Designing a minibinder for the (p)ppGpp hydrolase of Orientia tsutsugamushi

The target is the (p)ppGpp hydrolase of Orientia tsutsugamushi.

Target sequence: MHPLEVAYMVADYSFETDTIITAILHDTIEDTTLTKEKIGQEFGHNIAEQVSDLTRIKDNKKISSREMIQTLYNRNKTELLLIKLFDRFHNIQTVSIKPYEKRQEIILETQQEFIPLAEYLKLPEIAIELNKYCELYAS

Starting binder: MSLKKLLKKLLKLMVDSGFDNKELKKFAKAIIEFVKYIKNSKNKKYMSKEDAEEIMEIAEKILEKAEK

Backbone model:
């Protein structure tokens, strides 16, 4: 549909232009010829580190949303937590497309990890909407 | 660094990084729509109308080149 949905949301909630660019790169990079080194050369170390920190694959191993959220929280990466929250908010809106088992995993994870994250980030309106989508699609 | 400068760097990087024309067209269209959105945003002033027009012109040239 459109590849920049998270960036739209970041632009509404963040004052950091680096966070907007990081969100755009995160949304566009998954089929990428772009390396951390190249991103660092073009945008600087901070943006390259932010993009790397959003990667769920570390050392060729996929990590859970809980582990990712805990890591970002422990490193005080509030802006990256915002990106992860909005990524889930976007994905939950179309979760009905997923096979039943995957849909139930996403709903449970959203309830256990992302609704509390939204409240931690002081975004109760996002927490309410996340819960709405979880209830709508739980059947 | 300003959002205009970052977006200019991003557009150049996408062109230079070997994305195919289909991906470049999708990306250029998405940037145009995004810049239209933030130009009109009431919440934050990320760029002027003039800066937005500059970025959109660059993205439209990429779109035209990718459609050849």
């Amino acid at each position: 549909m459109h590849p920049l949905e998270v960036a739209y949301m970041v632009a509404d909630y963040s004052f950091e232009t680096d966070t907007i660019i990081t969100a755009i790169l995160h949304d566009t990079i998954e089929d990428t010829t772009l390396t951390k080194e190249k991103i660092g050369q073009e945008f600087g170390h901070n943006i390259a580190e932010q993009v790397s920190d959003l990667t769920r694959i570390k050392d060729n191993k996929k990590i859970s949303s809980r582990e990712m959220i805990q890591t970002l929280y422990n490193r005080n990466k509030t802006e990256l937590l915002l990106i992860k929250l909005f990524d889930r908010f976007h994905n939950i809106q179309t979760v009905s497309i997923k096979p039943y088992e995957k849909r139930q995993e996403i709903i449970l994870e959203t309830q256990q990890e992302f609704i509390p994250l939204a409240e931690y980030l002081k975004l109760p309106e996002i927490a309410i909407e996340l819960n709405k989508y979880c209830e709508l699609y739980a059947s | 660094m300003s959002l205009k400068k970052l977006l200019k760097k991003l557009l150049k990087l996408m062109v230079d990084s070997g994305f195919d024309n289909k991906e470049l067209k999708k990306f250029a269209k998405a940037i145009i729509e995004f810049v239209k959105y933030i130009k009109n945003s009431k919440n934050k002033k990320y760029m002027s109308k003039e800066d937005a027009e500059e970025i959109m012109e660059i993205a439209e040239k990429i779109l035209e080149k990718a459609e050849k």

All structures and binding outcomes here are computed predictions, and none comes from a laboratory measurement.

1. Problem: How does the starting binder respond to Leu13Ala+Met14Ala+Tyr37Phe, spanning helices 1 and 2? Solution: Predicted binding is greatly reduced, and the model cannot place the mutant reliably. Leu13 normally rests against target Leu34, Lys38, Glu42 and Phe43, Met14 grazes target Thr28, and Tyr37 hydrogen-bonds to target Asp12. Losing both nonpolar bulk and the tyrosine hydroxyl may be responsible, but their shares are unknown. The starting binder remains the working design.

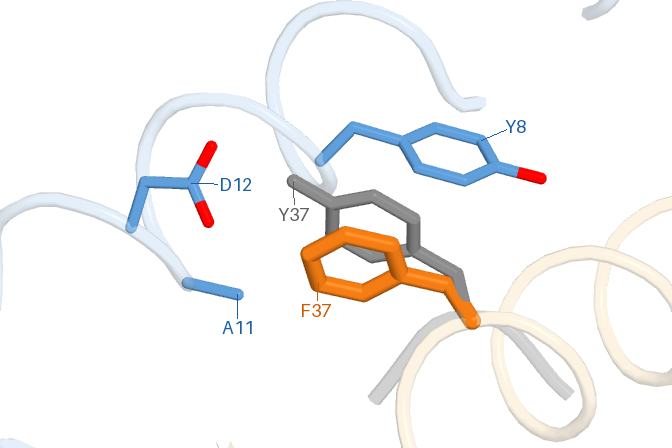
Tyr37Phe overlaid on the earlier pose near target Tyr8, Ala11 and Asp12, with the old side chain gray, the new one orange and target residues blue. Throughout, dashed lines are the polar contacts of just the one model drawn; a bond that most other predictions lack is treated as absent in the text.

2. Problem: What does Lys4Met do in helix 1? Solution: It is predicted to be severely damaging and is dropped. No reliable binding arrangement emerges, yet Lys4 has no lasting contact with the target, so the contacts do not explain this.

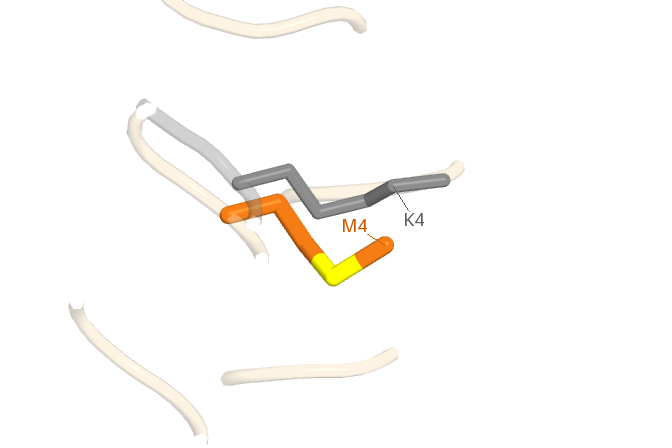
Lys4Met, with no target residue close enough to draw.

3. Problem: What follows from Leu7Lys+Glu23Pro+Asn43Gly, in helix 1, helix 2 and a loop? Solution: The mutant is far less likely to bind, by the model, and is discarded. Its placement is uncertain. Leu7 originally lies against target Ile21, Glu23 sits near target Asp31, and Asn43 brushes target Asp12. A charge at a nonpolar contact or a proline in a helix could each do harm.

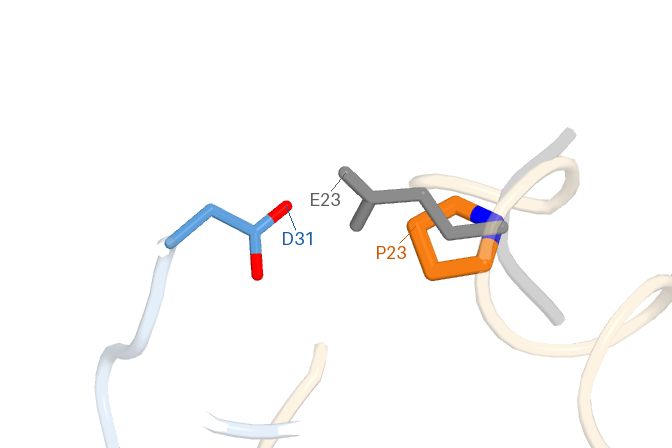
Glu23Pro overlaid on the earlier pose beside target Asp31.

4. Problem: How does Leu10Thr+Lys44Arg, in helix 1 and a loop, compare? Solution: It underperforms in silico and is not kept. Leu10 nestles against target Ile24 and Phe43, whereas the smaller, polar threonine only skims that hydrophobic patch. Arg44 also loses the lysine's hold on target Ser14 and Phe15, so either substitution could be at fault.

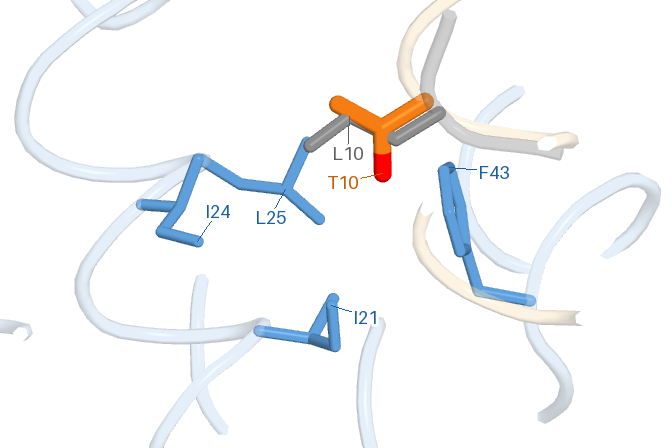
Leu10Thr among target Ile21, Ile24, Leu25 and Phe43.

5. Problem: What about Leu10Val alone? Solution: Predicted binding is improved, and this becomes the working design. Valine keeps target Phe43 and trades target Ile24 for Ile21, while binder Leu6 gains target Ile47 and binder Ile31 gains target Leu4. Valine resembles threonine in shape but is wholly nonpolar, and it may let the helices settle more favorably in this background.

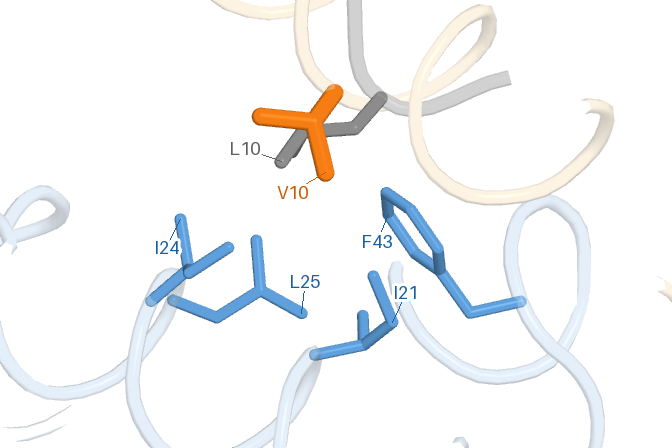
Leu10Val among target Ile21, Ile24, Leu25 and Phe43.

6. Problem: What is the effect of Tyr37Val+Lys44Phe+Tyr46Val, in helix 2 and the following loop? Solution: The combination is predicted to impair binding severely and is rejected. The model finds no dependable placement. Tyr37 otherwise engages target Tyr8 and Asp12, Tyr46 covers target Ala11, Thr17 and Ile20, and Lys44 lightly meets target Phe15 and Glu16. Valines probably lack the reach of the tyrosines, though no substitution is isolated.

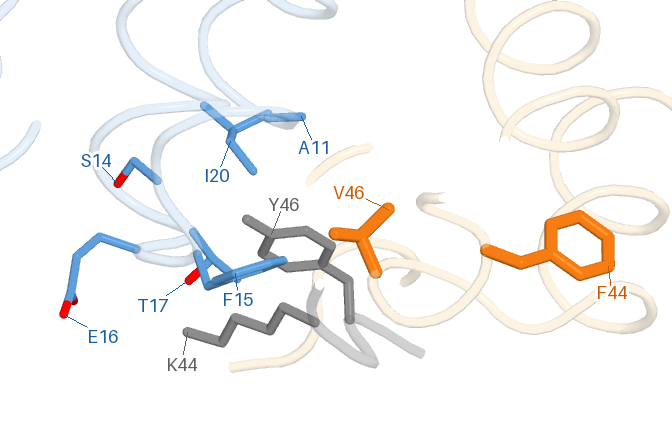
Tyr46Val and Lys44Phe near target Ala11, Phe15, Glu16, Thr17 and Ile20.

7. Problem: How does Leu6Lys+Lys9Arg+Glu33Asp, across helices 1 and 2, fare? Solution: It outperforms the working design in silico and replaces it. Lys6 gives up the leucine's contact with target Ile47 but still lies along target Ile21, adding a hydrogen bond to target Thr17 and a salt bridge to target Asp18. Arg9 retains target Phe43 and hydrogen-bonds to the backbone of target Glu42. Asp33, like the glutamate, just grazes target Tyr8. Long basic side chains seem suited to the patch's acidic rim, but the credit belongs to the set.

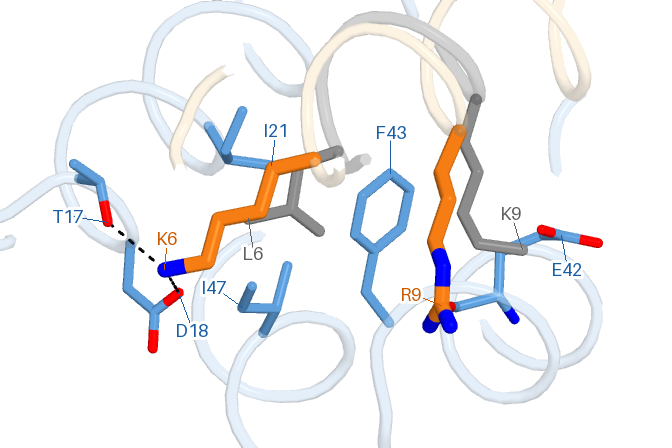
Leu6Lys and Lys9Arg near target Thr17, Asp18, Ile21, Glu42, Phe43 and Ile47.

8. Problem: What happens with Asp33Arg in helix 2? Solution: Predicted binding is reduced, so Asp33 stays. Arginine makes only glancing contact with target His2 and Tyr8. Elsewhere some contacts form, but binder Lys12 loses its salt bridge to target Glu42 and binder Asn43 its hydrogen bond to target Asp12. The cost may therefore be indirect.

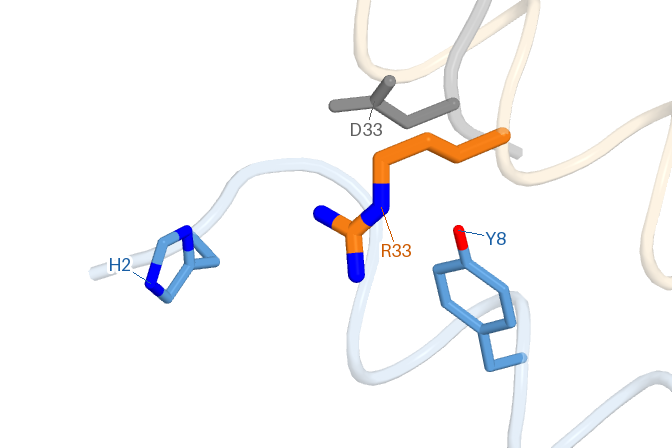
Asp33Arg beside target His2 and Tyr8.

9. Problem: Does Lys25Ala+Lys36Ile in helix 2 make a difference? Solution: Predicted binding is essentially unchanged, and the pair is not adopted. Neither position holds the target before or after, which plausibly explains the tolerance.

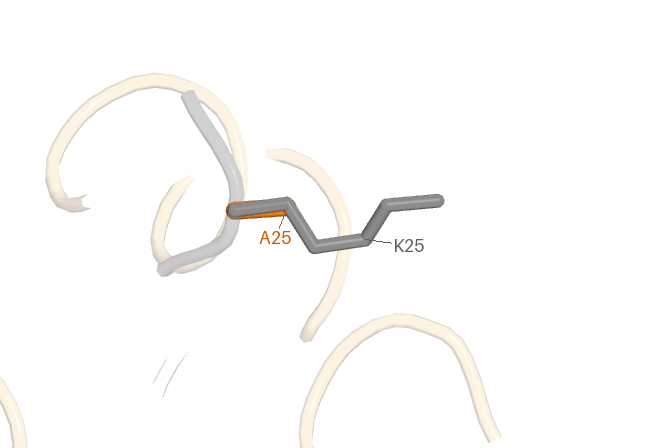
Lys25Ala, with no target residue within drawing range.

10. Problem: What does Val10Leu+Lys36Ile, in helices 1 and 2, bring? Solution: The pair is predicted to be advantageous and becomes the working design. Where valine meets target Ile21 and Phe43, leucine reaches target Ile24, Leu25 and Phe43. Binder Lys6 also settles against target Thr17, while Ile36 stays clear of the target. Neither substitution is isolated here. Since valine comes out ahead in mutant 5, the preferred size at position 10 may depend on neighbors such as Lys6 and Arg9.

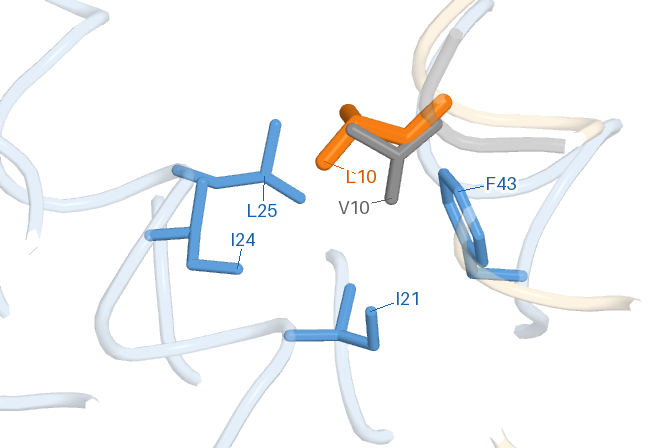
Val10Leu among target Ile21, Ile24, Leu25 and Phe43.

11. Problem: What comes of reversing a charge in helix 2 with Glu23Lys? Solution: The substitution is predicted to be tolerated, with no clear gain, so Glu23 stays. Lysine replaces a like-charge encounter with target Asp31 by a salt bridge, and binder Met14 and Ser17 gain contact with target Thr32. Water may screen this charge pair enough that it counts for little.

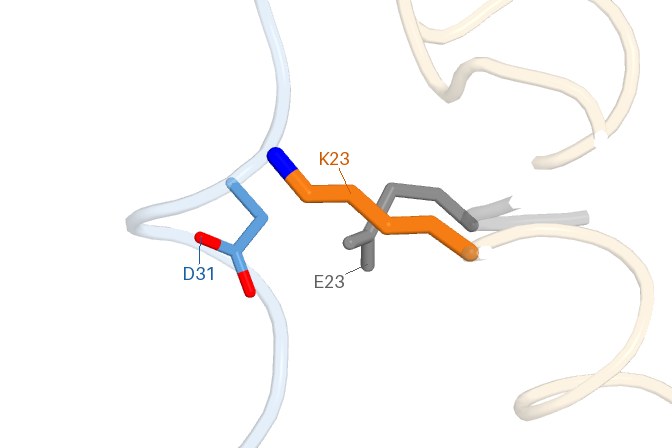
Glu23Lys beside target Asp31.

12. Problem: How does the model judge Lys29Arg+Ser48Leu, in helix 2 and a loop? Solution: The mutant is less likely to bind, by the model, and is set aside. Neither position engages the target in either form. Binder Asn43 and Tyr46 lose hydrogen bonds to the backbone of target Asp12 and Phe15 as Lys44 gains contacts there. The loop may be shifting, but the cause is unclear.

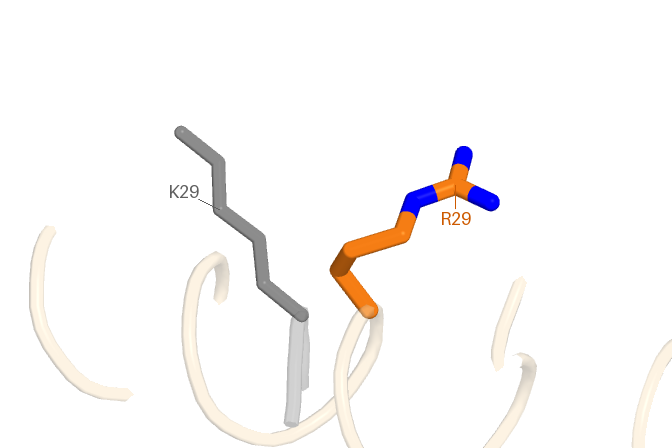
Lys29Arg, with no target residue near enough to show.

13. Problem: What does Ala30Gly do to helix 2? Solution: It is predicted to impair binding, and alanine is retained. The alanine methyl group sits against target Leu4, whereas glycine only skims target Pro3, Leu4 and Tyr8. Glycine probably leaves a gap and may also loosen the helix.

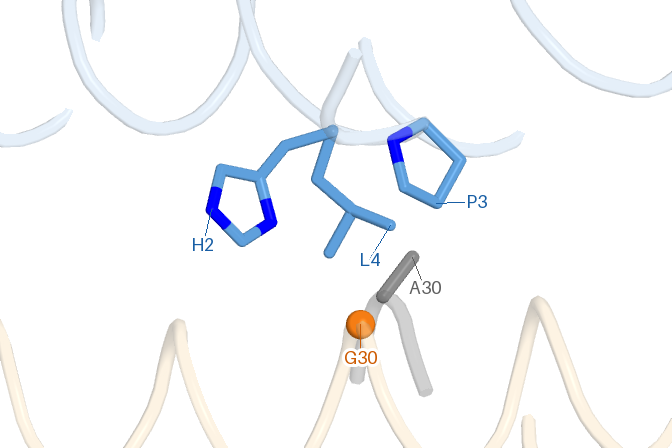
Ala30Gly near target His2, Pro3 and Leu4.

14. Problem: How does the loop substitution Tyr46Leu perform? Solution: It underperforms in silico, so Tyr46 remains. Leucine keeps target Ala11 and Ile20 but loses target Thr17 and the hydrogen bond to the backbone of target Phe15. The site appears to favor a ring that covers nonpolar surface while extending a hydroxyl to the target's loop.

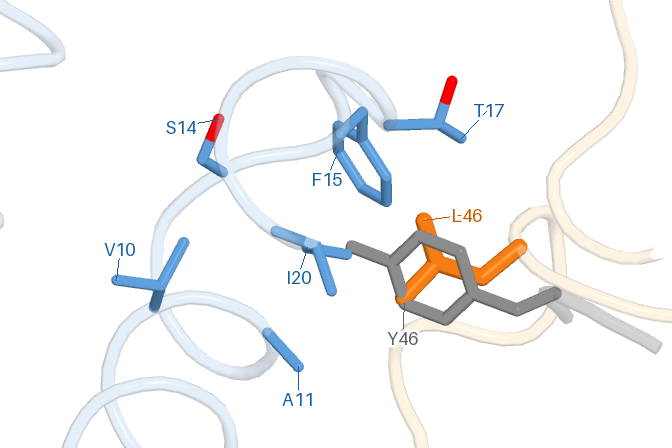
Tyr46Leu near target Ala11, Phe15, Thr17 and Ile20.

15. Problem: And Lys6Ser+Tyr46Leu, adding a helix 1 substitution? Solution: Predicted binding is sharply reduced, and the pair is dropped. Ser6 keeps target Ile21 but loses the bonds to target Thr17 and Asp18. Leu46 touches target Phe15 and Ile20 without the tyrosine's hydrogen bond. The decline exceeds that of Tyr46Leu alone, suggesting that the length and charge of Lys6 matter.

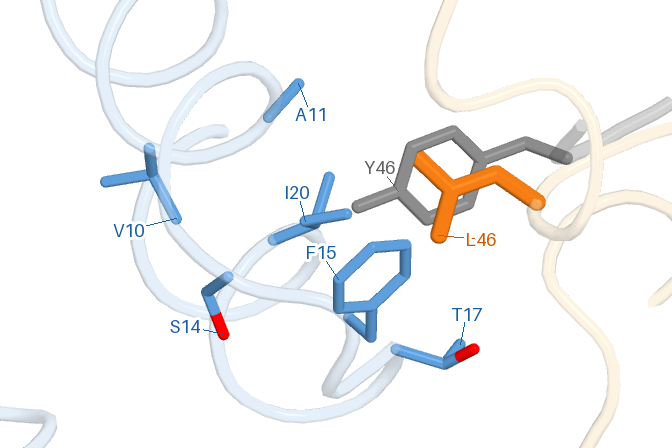
Tyr46Leu in the double mutant, near target Ala11, Phe15, Thr17 and Ile20.

16. Problem: What results from Asn43Lys in the loop? Solution: It is predicted to be damaging and is not carried forward. Asparagine hydrogen-bonds to the backbone of target Asp12, a residue the lysine merely brushes despite its opposite charge. Binder Tyr46 also switches its backbone partner from target Phe15 to Ala11. The short amide may help position the loop.

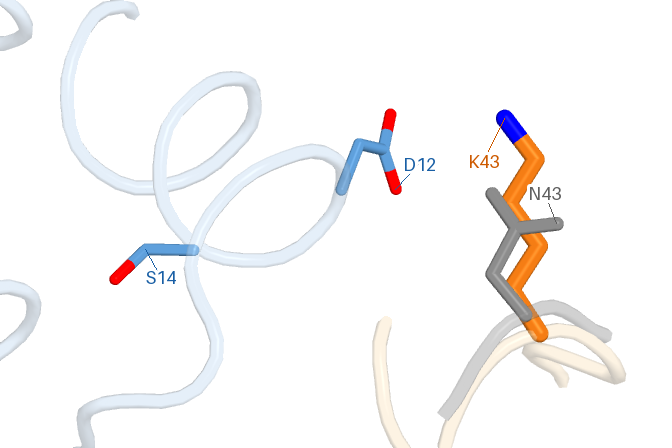
Asn43Lys beside target Asp12 and Ser14.

17. Problem: Does Lys65Glu in helix 3 matter? Solution: Predicted binding stays about level, and the working design stands. Neither side chain engages the target, which probably leaves the charge here free to vary.

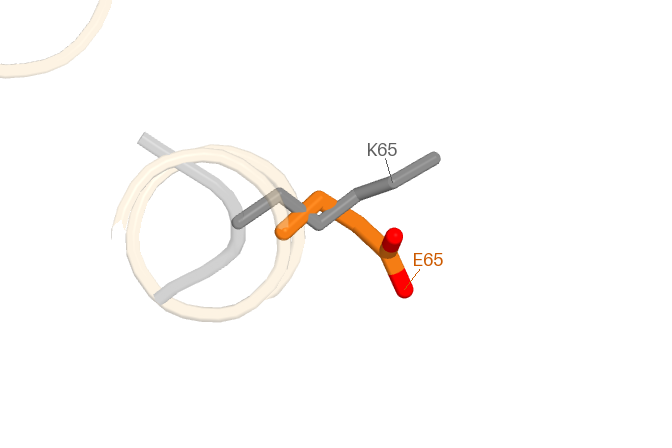
Lys65Glu, with no target residue close enough to appear.

18. Problem: How does Lys8Gln in helix 1 turn out? Solution: This mutant is less likely to bind, by the model, so Lys8 is kept. Neither residue makes lasting target contact. Binder Tyr46 moves its hydrogen bond from the backbone of target Phe15 to that of Ser14, but the contacts offer no clear explanation.

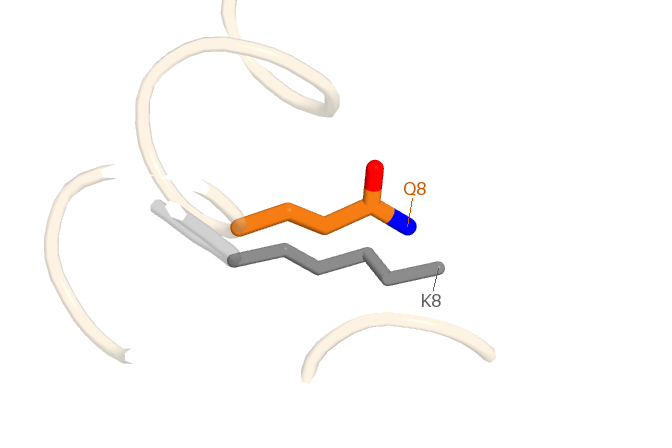
Lys8Gln, with no target residue in drawing range.

19. Problem: What is the outcome of Phe27Met+Ala30Gly+Asn43Lys, in helix 2 and the loop? Solution: The mutant underperforms in silico and is not adopted. Met27 preserves the contact with target Thr28 and adds target Ile24. However, Gly30 loosens the contact with target Leu4, and Lys43 lies against target Asp12 without the hydrogen bond. Those two substitutions are each unfavorable alone, so the methionine's own effect remains unknown.

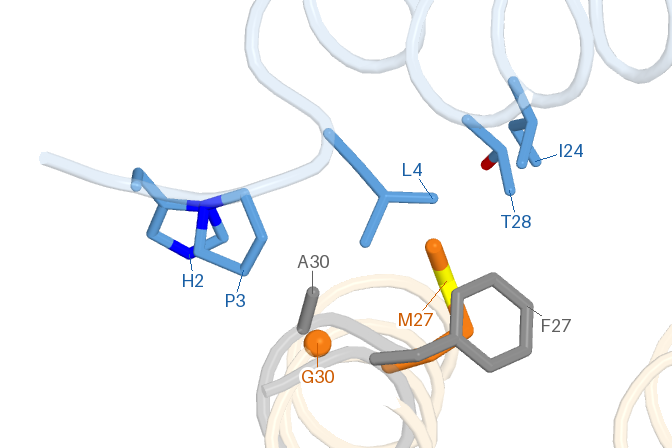
Phe27Met and Ala30Gly near target His2, Pro3, Leu4, Ile24 and Thr28.

The best design overall is mutant 10, which carries Leu6Lys+Lys9Arg+Glu33Asp+Lys36Ile relative to the start, with Leu10 restored. Its predicted binding is far better than the starting binder's, and its interface is modelled with confidence.

Final binder: MSLKKKLKRLLKLMVDSGFDNKELKKFAKAIIDFVIYIKNSKNKKYMSKEDAEEIMEIAEKILEKAEK

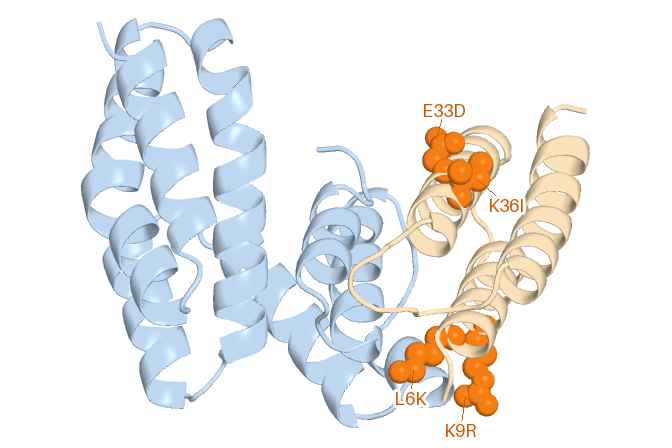
The final complex, with the target pale blue, the binder pale orange and side chains that differ from the start as orange spheres.

The predictions favor a nonpolar center edged with well-placed polar bonds. In helix 1, binder position 10 needs a hydrophobic side chain against target Ile24, Leu25 and Phe43, with leucine preferred in the final setting and Leu13 alongside at target Leu34. Long basic residues suit the rim, where Lys6 reaches target Thr17 and Asp18, and Arg9 reaches the backbone of target Glu42.

In helix 2, Ala30 supplies a methyl group to target Leu4. The aromatic Phe27, Phe34 and Tyr37 cover target Thr28, Ala7 and Tyr8, although none is tested alone. In the loop, the predictions favor the amide of Asn43 and the ring and hydroxyl of Tyr46, which bond to the target backbone at Asp12 and Phe15.

The model argues against glycine at binder position 30, arginine at 33, lysine at 43, and shrinking Lys6 or Tyr46. A new salt bridge to target Asp31 brings no clear predicted benefit. Positions away from the interface also call for care: substitutions at 25, 36 and 65 appear tolerated, but replacing Lys4 or Lys8 reduces predicted binding.